# Antibody variants against 8-oxo-dGTP diphosphatase

The target is 8-oxo-dGTP diphosphatase from Bacteroidota.

Target sequence: MINVVCAIIVIDNKILVTQRSGNMQMPFKWEFPGGKLEANESEIDCVKREIKEEINIEIEIIQKLTNSVHSYPTFTINLIPFLAYYVSGNIQLLEHLRHRFLKIDELSQLDWADADISIVRQIQALTI

Starting Fv, with heavy (HC) and light (LC) chains each numbered sequentially: VH: EVQLVQSGAEVKKPGESLKISCKGSGYTFGFYNIGWVRQMPGKGLEWMGIISQLFDLIRYSPSFQGQVTISADKSITTAYLQWSSLKASDTAMYYCARFPVFPYNMGKLLWGQGTLVTVSS VL: DIVMTQTPLSSPVTLGQPASISCRSSQSLLNFFGDTLLSWLQQRPGQPPRLLIYEGSNRASGVPDRFSGSGAGTDFTLKISRVEAEDVGVYYCMQTLQHPLTFGGGTKVEIK

Here is the predicted structure of the unmutated complex.
Amino acid sequence: MINVVCAIIVIDNKILVTQRSGNMQMPFKWEFPGGKLEANESEIDCVKREIKEEINIEIEIIQKLTNSVHSYPTFTINLIPFLAYYVSGNIQLLEHLRHRFLKIDELSQLDWADADISIVRQIQALTI
Amino acid sequence: EVQLVQSGAEVKKPGESLKISCKGSGYTFGFYNIGWVRQMPGKGLEWMGIISQLFDLIRYSPSFQGQVTISADKSITTAYLQWSSLKASDTAMYYCARFPVFPYNMGKLLWGQGTLVTVSS
Amino acid sequence: DIVMTQTPLSSPVTLGQPASISCRSSQSLLNFFGDTLLSWLQQRPGQPPRLLIYEGSNRASGVPDRFSGSGAGTDFTLKISRVEAEDVGVYYCMQTLQHPLTFGGGTKVEIK
Repeated sequence: MINVVCAIIVIDNKILVTQRSGNMQMPFKWEFPGGKLEANESEIDCVKREIKEEINIEIEIIQKLTNSVHSYPTFTINLIPFLAYYVSGNIQLLEHLRHRFLKIDELSQLDWADADISIVRQIQALTI
Repeated sequence: EVQLVQSGAEVKKPGESLKISCKGSGYTFGFYNIGWVRQMPGKGLEWMGIISQLFDLIRYSPSFQGQVTISADKSITTAYLQWSSLKASDTAMYYCARFPVFPYNMGKLLWGQGTLVTVSS
Repeated sequence: DIVMTQTPLSSPVTLGQPASISCRSSQSLLNFFGDTLLSWLQQRPGQPPRLLIYEGSNRASGVPDRFSGSGAGTDFTLKISRVEAEDVGVYYCMQTLQHPLTFGGGTKVEIK
């Protein structure tokens, strides 16, 4: 099982979402940005590091959401989601093809990576 | 110290407007939601609605939709509950409460002290 | 809307004896992820509500261990193992599974 952190990053009341490049597994699917958890790394440190590496921004963690465990044909992913707030930096997509800023009710319009679908449901079902 | 401090008691006449406040301090105001609850004299708790500063969203209970306005001003860490035209039946205690953005770990739920609103001719 | 039904309406209790309060929801409060989205509140006379228990069984900070929550699905119980004078008040269950949030009708605990 592969442990992957991701961030639901809020900027100006909207969520930053990213599209996978054509060179990635599941090309052109949309996802919440993040990466693999490294040995001896905390989940919070990992998500901050991955967002800085991939998007070039600083974030502050607001709340952890419920993990999404998803089985692909050859591996299982444990996706560990954090609600986060944009702090600083200019968005530079160092790995992803595109980004968008979406309101919660707009999230369903995207073609999500399978593991990320559960997180979209969490956001839409649990927002008070 | 983390706290919600509400505005003082109000005595009003039917048809008057009113705006009561709930000021948060000791925490990052925009990282939590603020909900409003009514308690009529001698009665239980009633959910009125909630505002999320993080997502710029407001949700009203169907019973209160169109009856009140919920708002907030992040710059002074204050949420508001507002009537354009009070009725005698609005006589109640009104509480604000701090909720997590998503209803996980409700252990950080925190209540204001309440604002008594009395509406009589 | 999720209807929350509390029993009993009133619970007069001898000091030092246990009290038990029931809450029933019109549908399961278990979300897709296995969380039980049920909280218990205490309202002492003349005071605002105070969180006692969240997620069915977790005590909030500063709540004495004589308070315990149990149950799953649609049936929930708040127990006070030995009632003290400071426990007088009204107790409410509250669900946060779906909007609008709803409360039980309340249970008044009194010393007899």

All structures and binding effects here are computed, and only experiments could confirm them.

## 1. HC Phe55 to Gln

HC Phe55, in CDR-H2, rests against target Val10, Ile15 and Ile104. With Gln here, is the starting design expected to keep, gain or lose binding?

It is likely to lose a great deal. No reliable bound structure emerges, probably because a polar amide cannot replace a ring among these hydrophobic residues. The start remains the baseline.

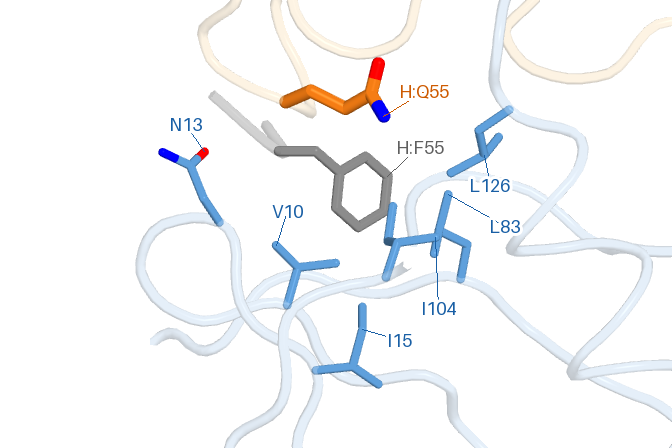
HC Phe55 (gray) to Gln (orange), with target residues in blue, including Val10, Ile15 and Ile104. Only one of the repeated predictions is pictured each time, with dashes for its possible hydrogen bonds; the text follows the consensus of the predictions, so the two can differ.

## 2. HC Leu54 to Phe

In CDR-H2, HC Leu54 nestles among target Val10, Ile62, Leu83 and Tyr85, while its backbone hydrogen-bonds to Asn13. Does Phe bring stronger predicted binding than the baseline's?

No, predicted binding weakens sharply, and the antibody's placement becomes uncertain. Phe is hydrophobic too, so its shape may be what fits these strand residues poorly.

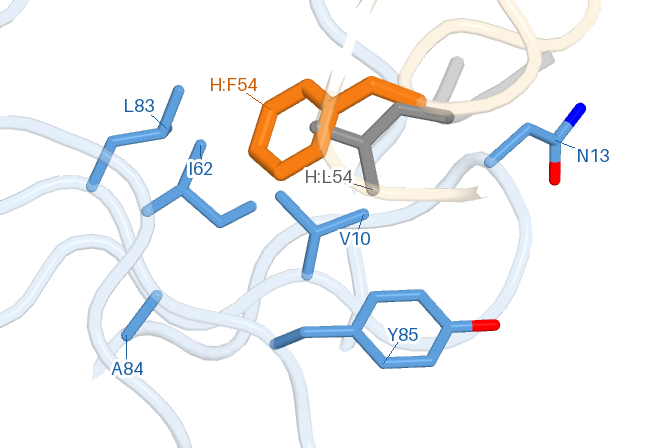
HC Leu54 to Phe, near target Val10, Ile62, Leu83 and Tyr85.

## 3. HC Ile50 to Leu and HC Leu54 to His

HC Ile50, also in CDR-H2, touches target Ile128, and HC Leu54 meets the hydrophobic strand patch. How would binding shift with Leu and His, respectively?

It is predicted to weaken greatly, with no dependable complex. Polar His seems ill suited to the patch, but either swap could be responsible.

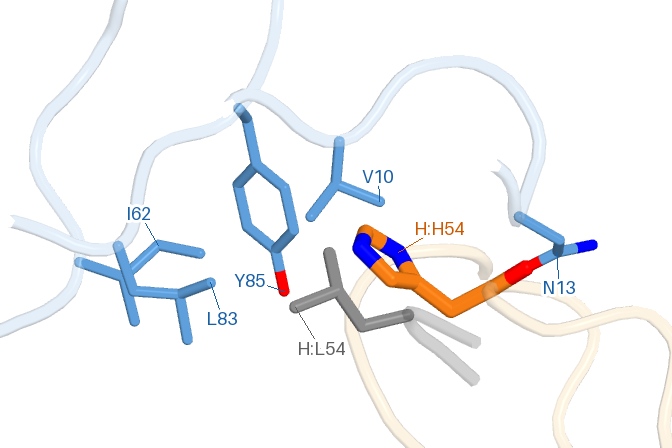
HC Leu54 to His, near target Val10, Ile62, Leu83 and Tyr85.

## 4. HC Phe31 to Leu and HC Asp56 to Thr

HC Phe31 in CDR-H1 lies against target Glu60, Ile62 and Tyr85, and HC Asp56 in CDR-H2 touches target Asn13. Should we expect Leu31 with Thr56 to keep, gain or lose binding?

A large loss is expected, and the new contacts cannot be trusted. Removing the ring, the charge or both may be the cause.

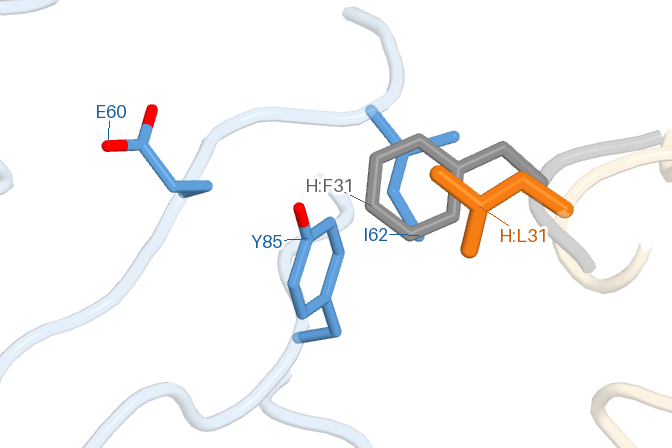
HC Phe31 to Leu, beside target Glu60, Ile62 and Tyr85.

## 5. HC Leu54 to Tyr and LC Phe33 to Leu

HC Leu54 sits on the strand patch, while LC Phe33 in CDR-L1 contacts target Thr66 and Gln122. Does pairing HC Tyr54 with LC Leu33 strengthen modelled binding?

No, modelled binding is far weaker, without a convincing pose. Tyr may fit as badly as Phe does in variant 2, though the two swaps are not separated here.

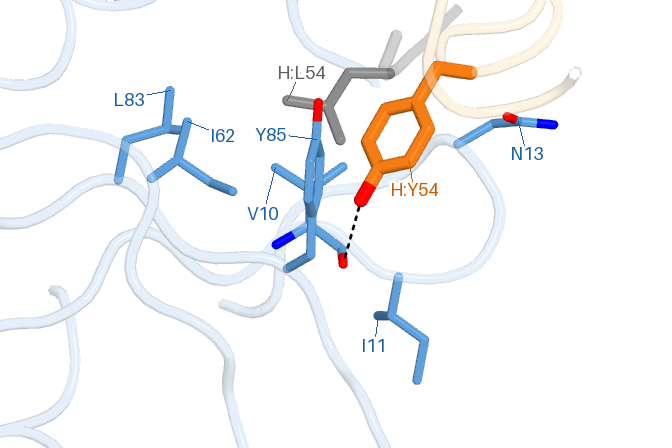
HC Leu54 to Tyr, near target Val10, Ile62, Leu83 and Tyr85.

## 6. HC Gln53 to Pro and LC His99 to Arg

The backbone of HC Gln53 in CDR-H2 hydrogen-bonds to target Asn13; LC His99 in CDR-L3 has no consistent target contact. How would binding respond to Pro and Arg, respectively?

It is predicted to strengthen, and both swaps enter the baseline. HC Pro53 keeps the backbone bond, and LC Arg99 reaches target Ile128. Pro may stiffen its loop while Arg extends the interface, but neither can claim the gain alone.

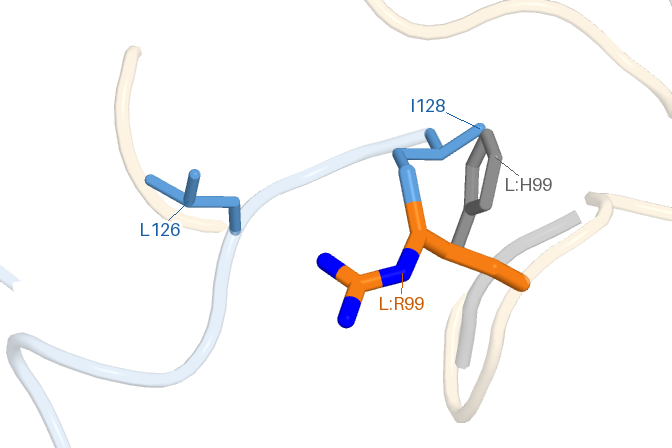
LC His99 to Arg, with target Leu126 and Ile128.

## 7. HC Pro103 to Thr

HC Pro103 in CDR-H3 only grazes target Thr127. Is a Thr variant expected to keep, gain or lose binding?

It is likely to lose binding, so the baseline stands. HC Thr103 just brushes target Leu126, and HC Leu57 picks up target Ile128. These contacts do not explain the decline.

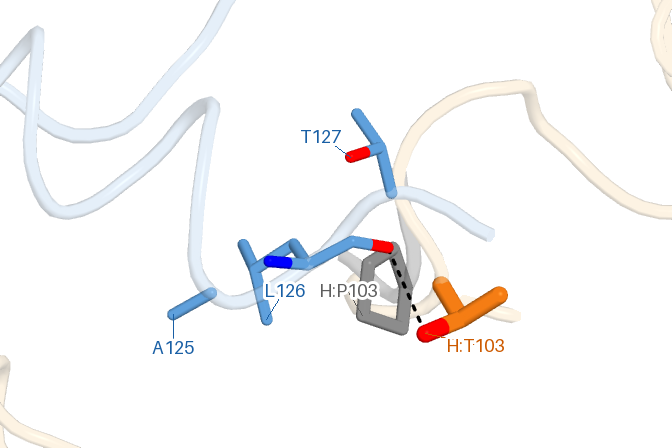
HC Pro103 to Thr, beside target Ala125, Leu126 and Thr127.

## 8. LC Arg99 to Leu

LC Arg99 leans on Ile128, the last residue of the target chain. Does Leu improve predicted binding?

No, predicted binding weakens, and Arg stays. Leu still touches Ile128, which suggests that Arg's length or polar tip offers something beyond hydrophobic contact.

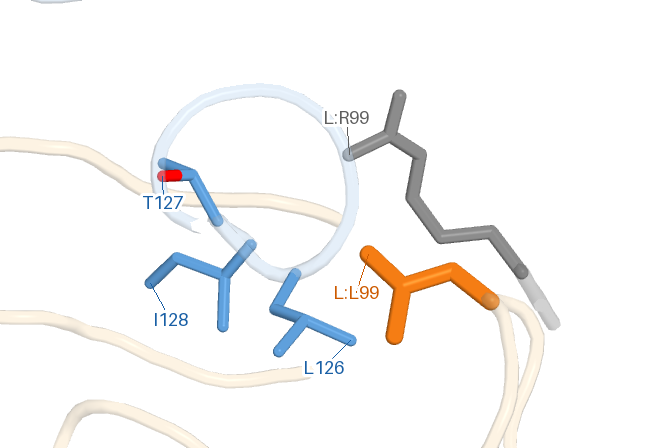
LC Arg99 to Leu, with target Leu126, Thr127 and Ile128.

## 9. HC Phe55 to Met

HC Phe55 covers target Val10, Ile15 and Ile104. How would binding shift if the antibody took on Met here?

It is expected to fall steeply, and the complex cannot be modelled with confidence. Together with the Gln result, this suggests the site favors a broad, rigid ring over a flexible chain, even a hydrophobic one.

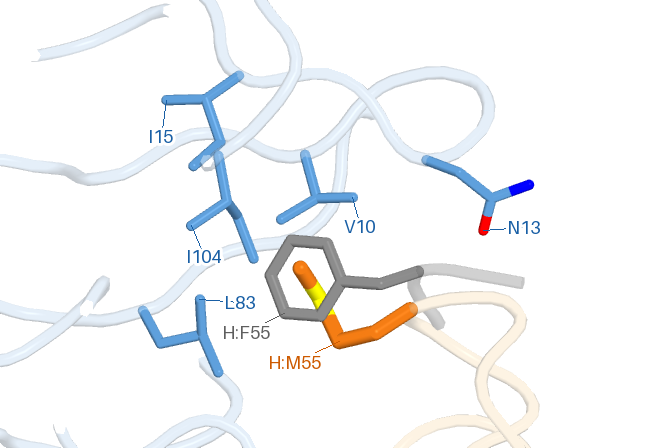
HC Phe55 to Met, near target Val10, Ile15 and Ile104.

## 10. LC Phe32 to Glu

LC Phe32 in CDR-L1 rests against Arg121 on a target helix. Is Glu predicted to keep, gain or lose binding?

A large gain is predicted, and this variant becomes the baseline. LC Glu32 forms a salt bridge with Arg121, and that pairing of opposite charges probably explains the gain. Elsewhere, HC Leu57 gains contact with target Ile128 while LC Arg99 loses it.

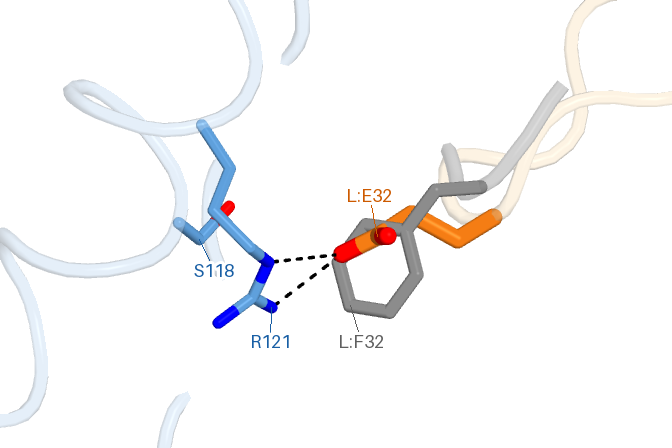
LC Phe32 to Glu, with target Ser118 and Arg121.

## 11. HC Leu54 to Asn

HC Leu54 still contacts target Val10, Ile62, Leu83 and Tyr85, with its backbone bonded to Asn13. Does Asn bring stronger computed binding?

No, computed binding is much weaker, and no trustworthy pose results. Asn is roughly Leu's shape but polar, so the patch appears to need hydrophobicity as well as fit.

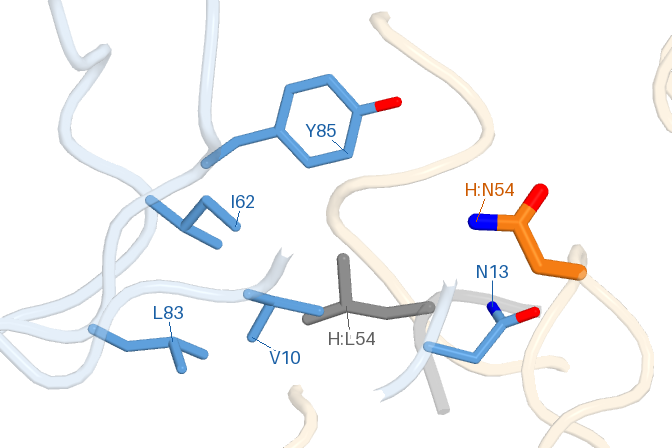
HC Leu54 to Asn, overlaid on the baseline's pose, near target Val10, Ile62, Leu83 and Tyr85.

## 12. HC Pro103 to Leu

In the current baseline, HC Pro103 touches target Leu126. Which way would binding move with Leu in its place?

It is predicted to strengthen, and the swap joins the baseline. HC Leu103 makes a backbone-to-backbone hydrogen bond with Leu126. HC Phe102 now reaches target Thr127, and LC Arg99 trades packing against Thr127 for a hydrogen bond to its backbone. LC Phe33 leaves target Thr66 and Ser118.

Replacing Pro frees a backbone NH, but Thr does that too and fares worse in variant 7. Leu's side chain or the changed baseline may therefore also matter.

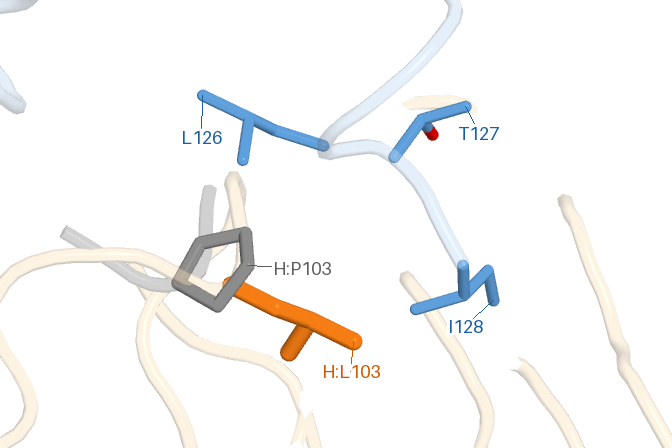
HC Pro103 to Leu, beside target Leu126, Thr127 and Ile128.

## 13. LC Phe33 to Glu

LC Phe33 now lies against target Arg121 and Gln122. Is a Glu variant expected to keep, gain or lose binding?

It is likely to keep about the same binding, so the baseline is unchanged. LC Glu33 touches target Thr66 and Gln122 and forms a salt bridge with Arg121. With LC Glu32 already pairing that charge, another acid may only offset the lost ring.

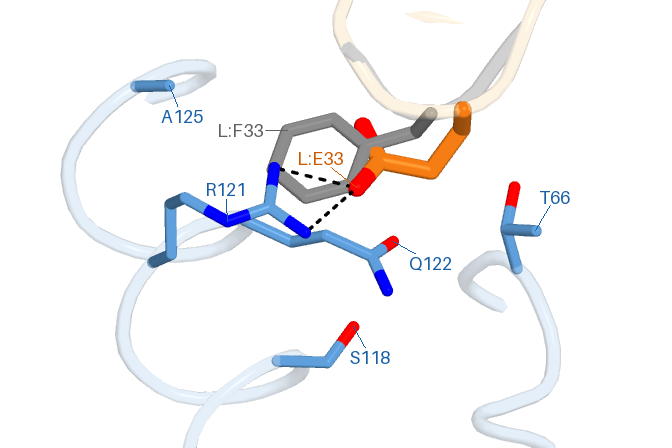
LC Phe33 to Glu, near target Thr66, Arg121 and Gln122.

## 14. HC Phe102 to Met

HC Phe102 in CDR-H3 contacts target Gln63, Leu65, Leu83, Ile123, Leu126 and Thr127, and its backbone hydrogen-bonds to Gln63. Does Met strengthen predicted binding?

No, predicted binding roughly matches the baseline, which keeps Phe. Met preserves these contacts, perhaps by flexing into the same hydrophobic space. HC Tyr104 exchanges its backbone bond to target Gln63 for a hydrogen bond to the backbone of Lys64. LC Phe33 gains target Ala125, and HC Leu54 loses target Leu83.

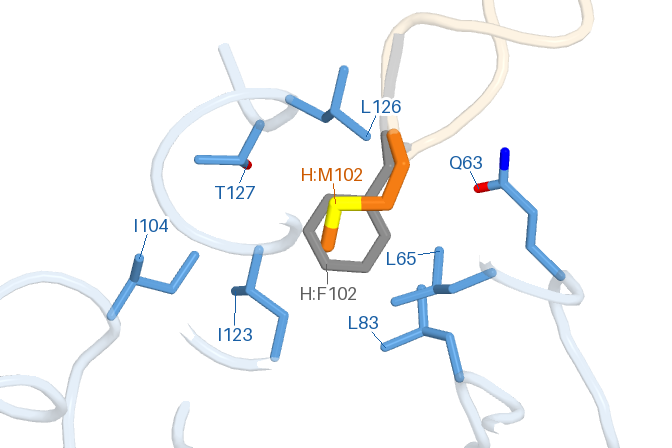
HC Phe102 to Met, among target Leu65, Leu83, Ile123 and Leu126.

## What the predictions favor

Variant 12 is the best overall, with predicted binding far stronger than the start's and a confidently modelled interface. It carries HC Gln53 to Pro, HC Pro103 to Leu, LC Phe32 to Glu and LC His99 to Arg.

Its sequence: VH: EVQLVQSGAEVKKPGESLKISCKGSGYTFGFYNIGWVRQMPGKGLEWMGIISPLFDLIRYSPSFQGQVTISADKSITTAYLQWSSLKASDTAMYYCARFPVFLYNMGKLLWGQGTLVTVSS VL: DIVMTQTPLSSPVTLGQPASISCRSSQSLLNEFGDTLLSWLQQRPGQPPRLLIYEGSNRASGVPDRFSGSGAGTDFTLKISRVEAEDVGVYYCMQTLQRPLTFGGGTKVEIK

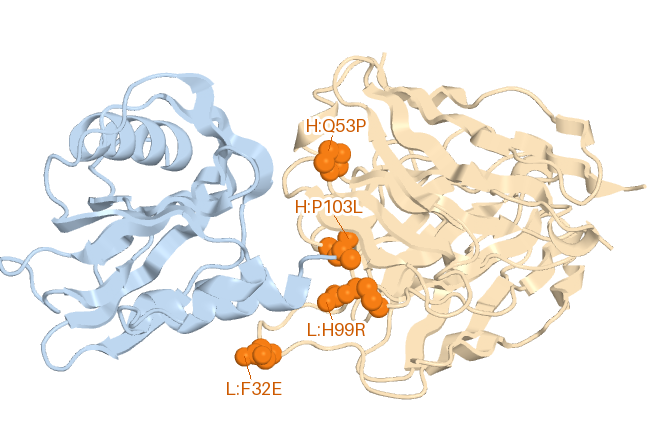
The final complex, with the target pale blue, the binder pale orange and side chains that differ from the start as orange spheres.

The predictions favor a hydrophobic core of well-matched shapes: branched, aliphatic Leu at HC 54, aromatic Phe at HC 55, and Phe or Met at HC 102 between the target's strands and helix. HC Phe31, Ile50 and Asp56 flank this core, though their individual importance is untested.

Around the core, they favor an acid at LC 32 facing target Arg121, Arg over Leu at LC 99 by the target's tail, and Leu at HC 103 with its backbone bonded to target Leu126. HC Pro53 is supported only alongside LC Arg99.

They argue against rings or polar side chains at HC 54, flexible substitutes at HC 55 and Thr at HC 103, and show no clear benefit from a second acid at LC 33.